# Side-chain replacements in a minibinder against a DUF4262 protein

A phenylalanine just past the end of a β-strand marked the binding site on the target, a DUF4262 domain-containing protein from Roseibium sp. RKSG952. Every structure and binding outcome described here was computed, not measured.

Target sequence: MRRRMRKGGVERRLKMVLDKTREHIRKYGWSVIGVFPDQDGGEPGFSYSVGFTHTLKHPEIFVVGLNQQTAQVLLNDLGNRIRKGERFDEPVMVDKLLREYSAAIRPITDETAREYSNVGRAALRGVKFEACQLFYPDQVGRFPWDHDCDPRIAEAQTALFEYVGEPPTGFIPGGRPGH

Starting 70-residue binder: MKRYSVYIFLHPGMTEEEKEKEKKEMLAAGIEFLSFDDGSDDDFDNEINKYLLKEDDLNKPYKFFQVDLQ

Folding the sequences together gives this model.
């Protein structure tokens, strides 16, 4: 009891975060990490997988602008599907993940992924990984790259990363989403 | 100095015994454990959850560790 509790507590908590992340990867195949800034002047919270690279040979997946509950449900579902052989490592529409609409995947640049993966990179001790972002549509099935997407979800989802290539072609004219 | 919280979730592959062991270890390290039964207090989050999440996922408890790294 000879140290300032605040500093010692942060170092111990960080070590526990890293150790638990590594344990989840070893025992269960991946971990899900959420990051939520308190007073950031508008940057959204985000969540991402750590361990898909090592255990599944798949890019890590980010999701931006969803709360902790929704993010972990979606990322764990994707993890289970990747473990069963599905791939989400190119621009692609993702069916049967969301209630009614397809989701979408876009690869992100290594440079911007690195900026937002400090805890994950520390847990992996600097091992490099590729990354992509899961996108969700607004209530009428529009993605941020579509005209008239709800700005509340469009602005959050495009606030952090830069993307590799074009978005997937997702909306089916005249049809129901997800068909 | 920006402040942020890092969240680590219980893994769905864990048994109940493993979850309880992990909870004890994290609490002993001074890390807060949170459990939510049916969603968020935020109206926007609840609206998003209604159209994004499958019905079976809407009522599952959410459990995670919150860590302040400041």
């Amino acid at each position: 009891m000879r140290r300032r509790m605040r500093k010692g507590g942060v170092e111990r908590r960080l070590k526990m975060v890293l150790d638990k992340t590594r344990e989840h990867i070893r025992k269960y195949g991946w971990s899900v990490i959420g990051v939520f800034p308190d007073q950031d002047g508008g940057e959204p919270g985000f969540s991402y997988s750590v361990g898909f690279t090592h255990t599944l040979k798949h890019p890590e997946i980010f999701v931006v602008g969803l709360n902790q509950q929704t993010a972990q449900v979606l990322l764990n579902d994707l993890g289970n599907r990747i473990r069963k052989g599905e791939r989400f490592d190119e621009p692609v529409m993702v069916d049967k993940l969301l209630r009614e609409y397809s989701a979408a995947i876009r690869p992100i640049t290594d440079e911007t992924a690195r900026e937002y993966s400090n805890v994950g990179r520390a847990a992996l001790r600097g091992v490099k990984f590729e990354a992509c972002q899961l996108f969700y549509p607004d209530q009428v099935g529009r993605f941020p790259w579509d005209h008239d997407c709800d700005p509340r979800i469009a602005e959050a989802q495009t606030a952090l990363f830069e993307y590799v290539g074009e978005p997937p072609t997702g909306f089916i004219p005249g049809g129901r989403p997800g068909h | 100095m920006k402040r942020y919280s890092v969240y680590i979730f219980l893994h769905p592959g864990m048994t109940e015994e493993e979850k309880e062991k992990e909870k004890k270890e994290m609490l002993a390290a001074g890390i807060e454990f949170l459990s939510f039964d049916d969603g968020s207090d935020d109206d926007f989050d609840n609206e998003i959850n209604k159209y994004l999440l499958k019905e079976d996922d809407l009522n599952k408890p959410y459990k995670f560790f919150q860590v302040d790294l400041q």

The binder's first strand paired with the backbone of target Gly34 and Phe36. Its first helix lay against target Met16 and Lys20, and its second reached target Leu98 and Arg152. Each trial altered the best binder so far, called the reference, and was compared with it.

## Trial 1: Ser5Arg

The model output for Ser5Arg was improved binding. Serine and arginine made the same backbone hydrogen bond from the first strand to target Phe36, so the contacts did not explain the gain. This variant became the reference.

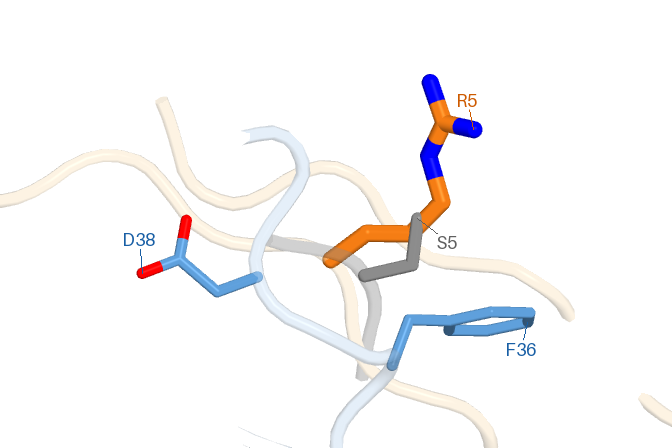
Ser5Arg near target Phe36 and Asp38, with the old side chain gray, the new one orange and target residues blue. Throughout, dashed lines are the polar contacts of just the one model drawn; the description keeps to bonds found in a majority of the models.

## Trial 2: Pro12Asp, Glu25Gly and Leu58His

Per the model, Pro12Asp, Glu25Gly and Leu58His together probably lowered affinity sharply. Glycine removed the first helix's salt bridge to target Lys20 and may have destabilized that helix. In the loops, Asp12 only grazed target Asn76, where proline had rested, while position 58 remained peripheral. The reference was kept.

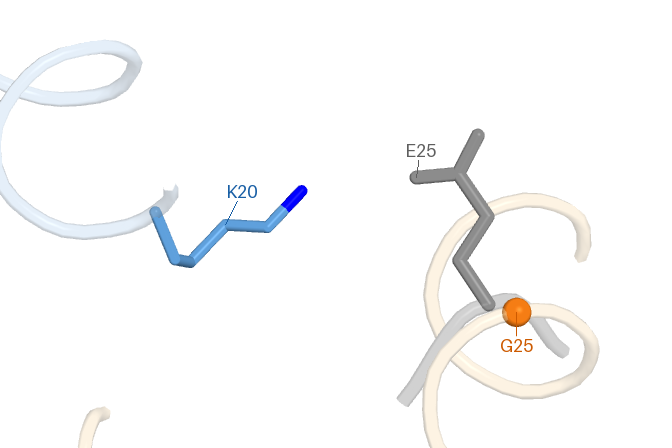
Glu25Gly beside target Lys20.

## Trial 3: Phe44Ser, Asp45Tyr and Asp68Glu

With Phe44Ser, Asp45Tyr and Asp68Glu, binding was expected to be far weaker than the reference's. In the second helix, Phe44 had covered target Arg152 and Ile153, and Asp45 had met target Asn67. Neither successor held a contact, and binder Glu47 lost its salt bridge to target Arg152, suggesting a loosened helix. Glu68 preserved a backbone hydrogen bond to target Arg13. The set was dropped.

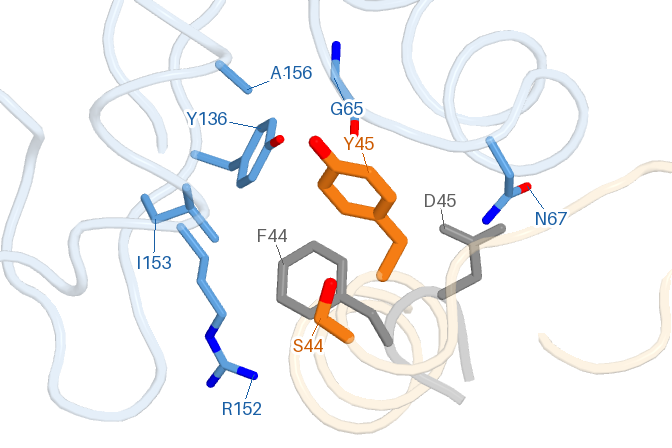
Phe44Ser and Asp45Tyr with target Asn67, Tyr136, Arg152 and Ile153.

## Trial 4: His11Tyr

For His11Tyr, predicted binding was lower. This loop histidine had touched target Tyr28 and Trp30 and hydrogen-bonded to the latter's backbone. Tyrosine kept only the Tyr28 contact, probably because its longer side chain could not place a polar group where the imidazole had. Histidine was retained.

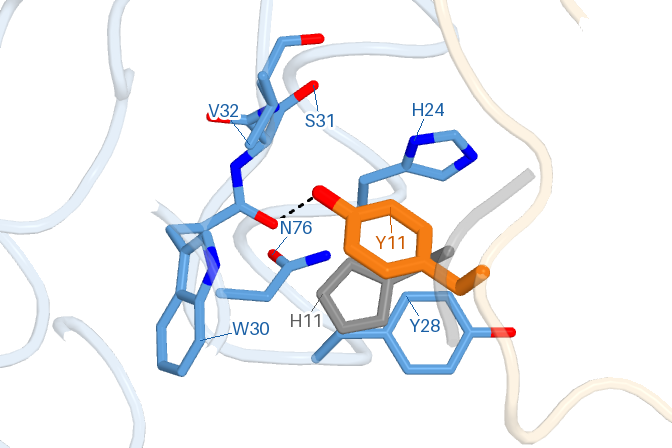
His11Tyr among target His24, Tyr28 and Trp30.

## Trial 5: Tyr4Ile, Gly13Ile and Ala29Leu

With Tyr4Ile, Gly13Ile and Ala29Leu, modelled binding went down steeply. Ile4 lost the tyrosine's contact with target Val35, whereas Ile13 gained closer contact with target Tyr28 and Leu29 stayed against target Met16. The lost aromatic contact or strain from replacing a loop glycine could have been responsible. None was adopted.

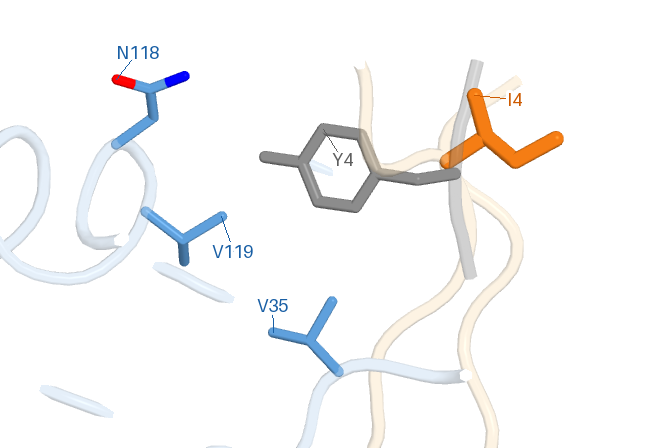
Tyr4Ile near target Val35, Asn118 and Val119.

## Trial 6: Glu47Arg

Per the model, binding after Glu47Arg moved far below the reference's. The second-helix glutamate had formed a salt bridge with target Arg152. Arginine put a positive charge beside that same residue, so the likely cause was attraction turning into repulsion. Glutamate stayed.

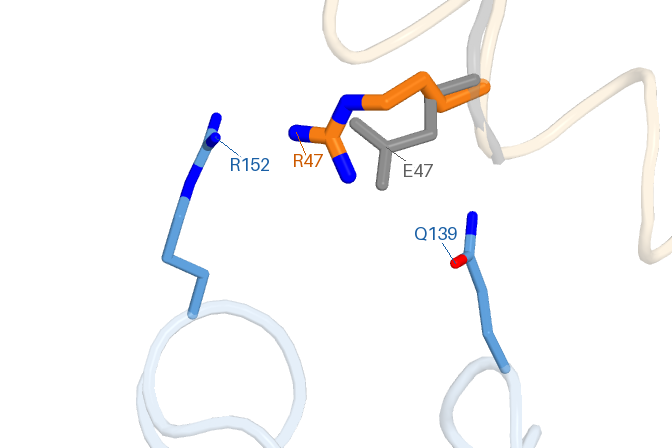
Glu47Arg with target Gln139 and Arg152.

## Trial 7: Phe9Asn, Met26Thr and Phe64Ser

The model output for Phe9Asn, Met26Thr and Phe64Ser was severely impaired binding. Asn9 kept the phenylalanine's contact with target Gln72 and hydrogen-bonded to the backbone of target Val32, but lost target Gln68. Thr26 no longer reached target Met16 or Lys20, and position 64 remained marginal. One new hydrogen bond apparently could not offset removing three large nonpolar side chains, and the variant was discarded.

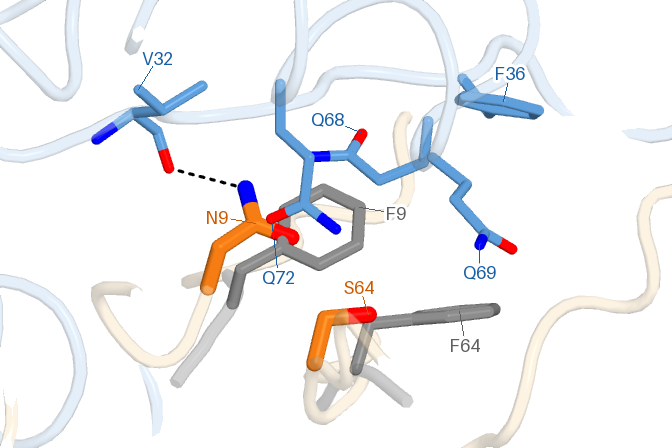
Phe9Asn and Phe64Ser near target Val32, Gln68 and Gln72.

## Trial 8: Arg5Gly, Tyr51Thr and Phe64Tyr

Per the model, Arg5Gly, Tyr51Thr and Phe64Tyr probably reduced affinity greatly. Tyr51, in the second helix, had hydrogen-bonded to the backbone of target Pro137 and lain against target Asp138 and Gln139. Threonine, presumably too short, made only glancing contacts, and the binder's Glu47 salt bridge also disappeared. Gly5 kept its backbone bond, although glycine generally weakens strands, and Tyr64 held no contact. The reference stood.

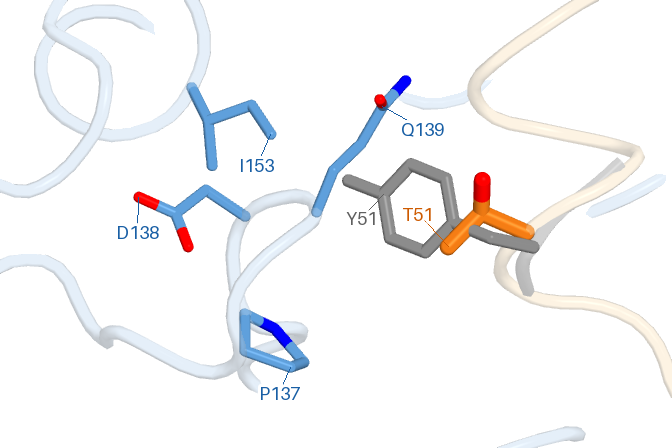
Tyr51Thr beside target Pro137, Asp138 and Gln139.

## Trial 9: Lys54Ala, Leu69Met and Gln70His

The variant with Lys54Ala, Leu69Met and Gln70His was expected to bind more weakly than the reference. Alanine removed a loop lysine's salt bridge to target Asp77, hydrogen bond to the backbone of target Lys96 and contact with target Leu97. Met69 kept target Leu14 but lost target Arg13, while position 70 still only brushed target Val10. New backbone bonds from binder Tyr51 apparently did not compensate, and the set was rejected.

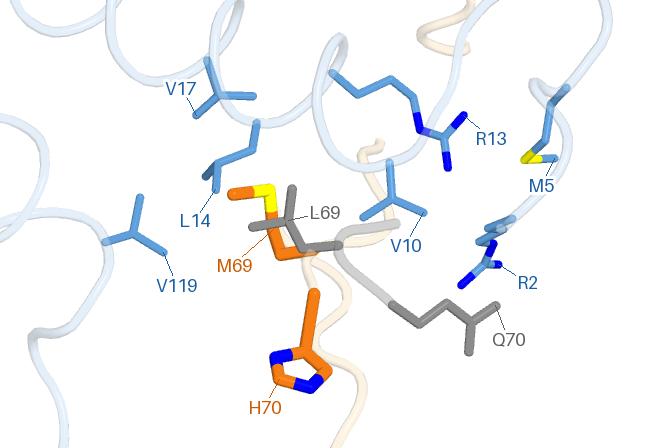
Leu69Met and Gln70His near target Val10, Arg13 and Leu14.

## Trial 10: Leu58Ala

For Leu58Ala, predicted binding was essentially steady. The loop leucine had only skimmed target Arg99, so losing that contact plausibly cost little. With no clear gain, the reference was unchanged.

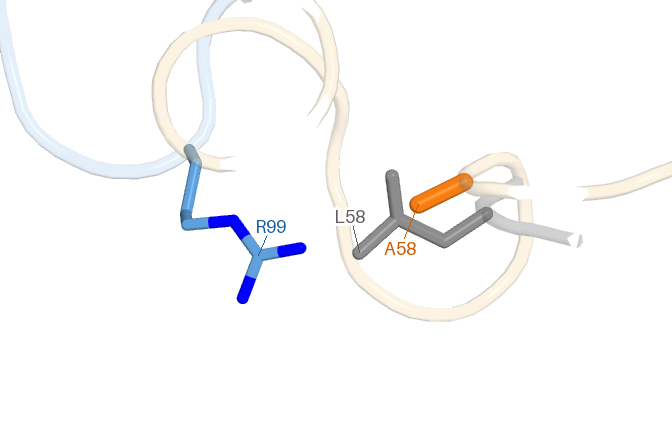
Leu58Ala near target Arg99.

## Trial 11: Met26Glu, Glu55Trp and Val67Trp

With Met26Glu, Glu55Trp and Val67Trp, modelled binding fell heavily, and the binder could not be placed reliably. Met26 had rested against target Met16 and Lys20, Glu55 had paired with target Arg99, and Val67 had fitted against target Arg13 and Val17. Burying a charge, removing a salt bridge or crowding the valine's site could each have contributed. None was carried forward.

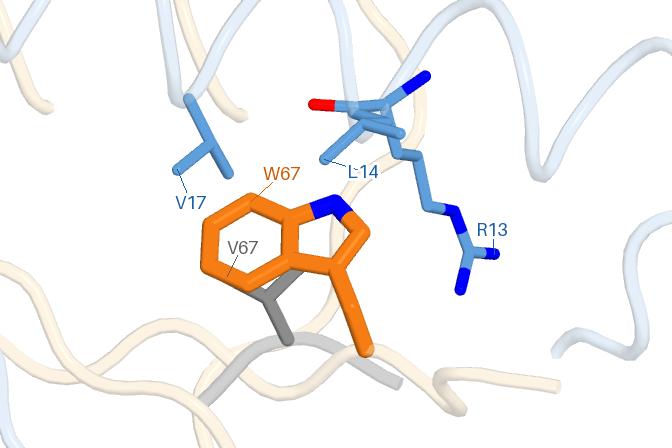
Val67Trp with target Arg13, Leu14 and Val17.

## Trial 12: Gly30Tyr

Per the model, binding after Gly30Tyr moved downward. Both residues grazed target Arg13, and tyrosine added only a faint touch on target Met5. The contacts offered no explanation, though the loop after the first helix may have needed glycine's flexibility. Glycine was kept.

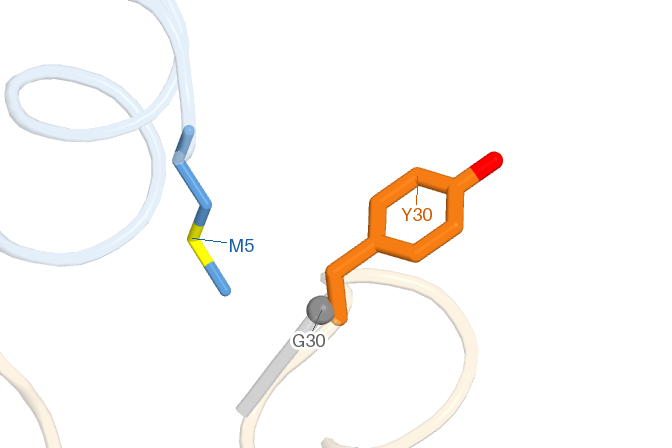
Gly30Tyr near target Met5.

## Trial 13: Arg5Ala, Pro12Gln and Lys54His

The model output for Arg5Ala, Pro12Gln and Lys54His was impaired binding. His54 hydrogen-bonded to the backbone of target Leu97 and touched target Arg99, but lost the salt bridge to target Asp77. Ala5 and Gln12 preserved their predecessors' contacts. The result echoed trial 9, although neither trial isolated Lys54, and the variant was set aside.

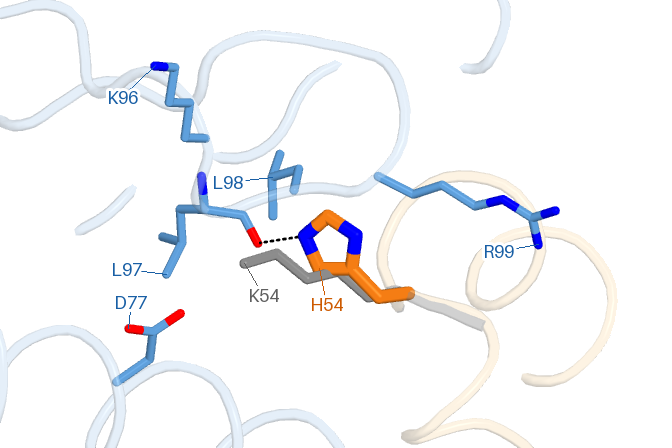
Lys54His among target Asp77, Lys96, Leu97 and Arg99.

## Trial 14: Tyr7Phe, Ile8Leu and Tyr51Trp

Per the model, Tyr7Phe, Ile8Leu and Tyr51Trp together probably boosted affinity. In the first strand, Phe7 kept the backbone bond to target Gly34 and added contact with target Val35, while Leu8 still met target Val17. Trp51 gave up the tyrosine's hydrogen bond but spread across target Pro137, Asp138 and Gln139. Binder Arg3 also gained contact with target Val35, a backbone bond to target Phe36 and a salt bridge to target Glu43. Closer nonpolar fit may have helped, but no single replacement could be credited. This variant became the reference.

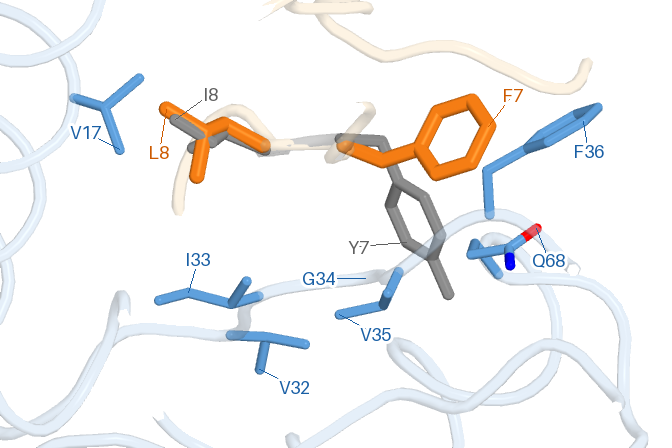
Tyr7Phe and Ile8Leu along target Val17, Gly34, Val35, Phe36 and Gln68.

## Trial 15: Ala29Phe

For the Ala29Phe variant, expected binding was on par with the reference's. Both side chains met target Arg12 and Met16 from the first helix, suggesting room for a ring but little benefit from it. Alanine was retained.

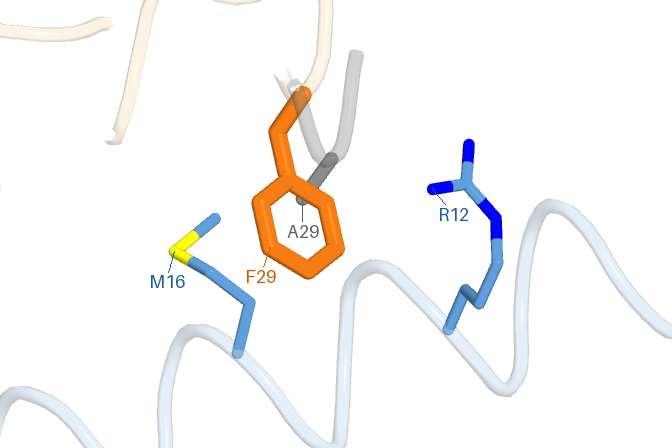
Ala29Phe against target Arg12 and Met16.

## Trial 16: Ala29Phe, Gln66Lys and Gln70Lys

For Ala29Phe with Gln66Lys and Gln70Lys, predicted binding was much lower. Phe29 kept its contacts and had been neutral alone, which implicated the lysines, alone or in combination with it. Lys66, in the third strand, newly touched target Phe36, while binder Arg3 lost its hydrogen bond to that residue and its contacts with target Val35 and Asp38. Lys70 lost a faint contact with target Val10. The reference stood.

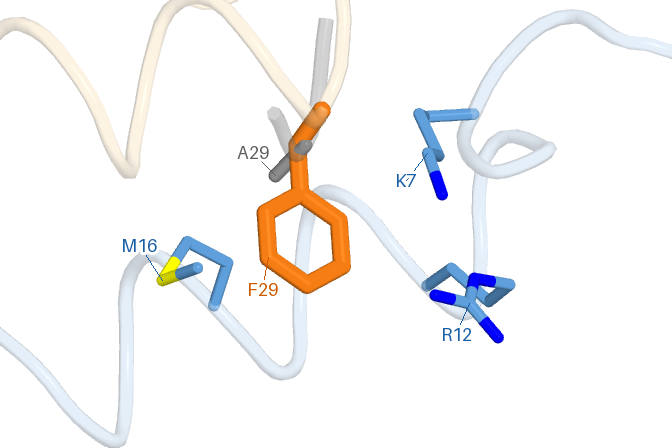
Ala29Phe with target Lys7, Arg12 and Met16.

## Trial 17: Arg3Thr

With Arg3Thr, modelled binding went down. This loop arginine had touched target Val35, Asp38 and Phe46, hydrogen-bonded to the backbones of target Phe36 and Pro44, and paired with target Glu43. Threonine held none of these contacts, probably lacking both the reach and the charge. Arginine stayed.

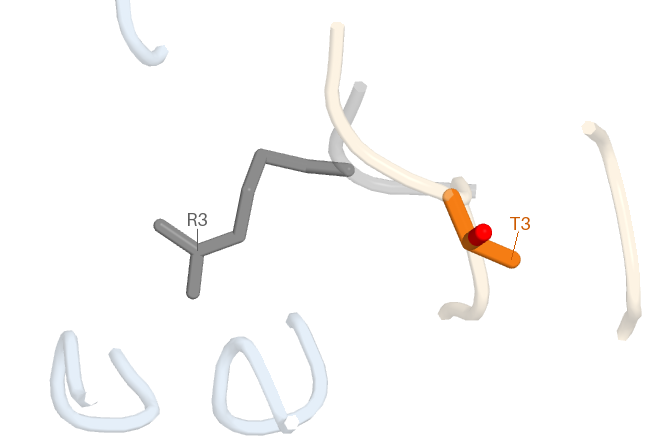
Arg3Thr, with the old binder laid onto the new pose and no target residue close enough to be drawn.

## The resulting design

The best design came from trial 14 and carried Ser5Arg, Tyr7Phe, Ile8Leu and Tyr51Trp. It had a confidently modelled interface and was predicted to bind far better than the starting binder.

Final sequence: MKRYRVFLFLHPGMTEEEKEKEKKEMLAAGIEFLSFDDGSDDDFDNEINKWLLKEDDLNKPYKFFQVDLQ

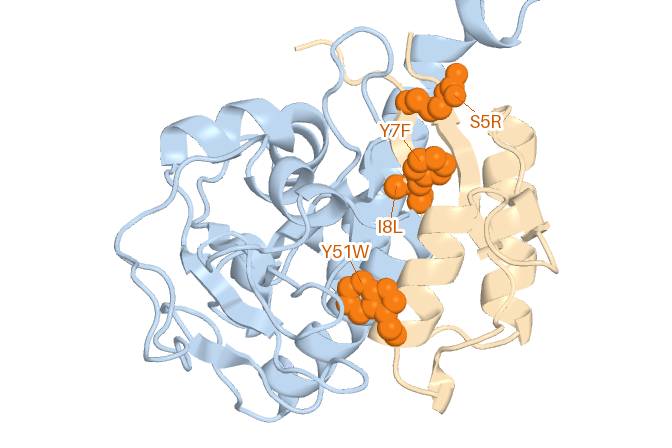
The whole final complex, with the target pale blue, the binder pale orange and side chains that differ from the start as orange spheres.

## What the predictions favored

The predictions favored a binder strand paired with target Gly34 and Phe36, carrying Arg5, Phe7 and Leu8. Single replacements supported arginine at binder position 3 near target Glu43, histidine at 11 by the backbone of target Trp30, and glycine at 30. They also favored glutamate over arginine at 47 beside target Arg152, although that salt bridge was not seen in the final model.

Grouped replacements pointed less firmly to aromatic rings at binder positions 4, 9, 44 and 51, methionine at 26 against target Met16, and a compact nonpolar residue at 67 against target Val17. They likewise favored binder Glu25 opposite target Lys20 and binder Lys54 near target Lys96 and Leu97. Binder positions 29 and 58 tolerated a change in size. The changes to avoid were shortening the long contacting side chains, adding lysines at binder positions 66 and 70 together, and placing positive charge against target Arg152.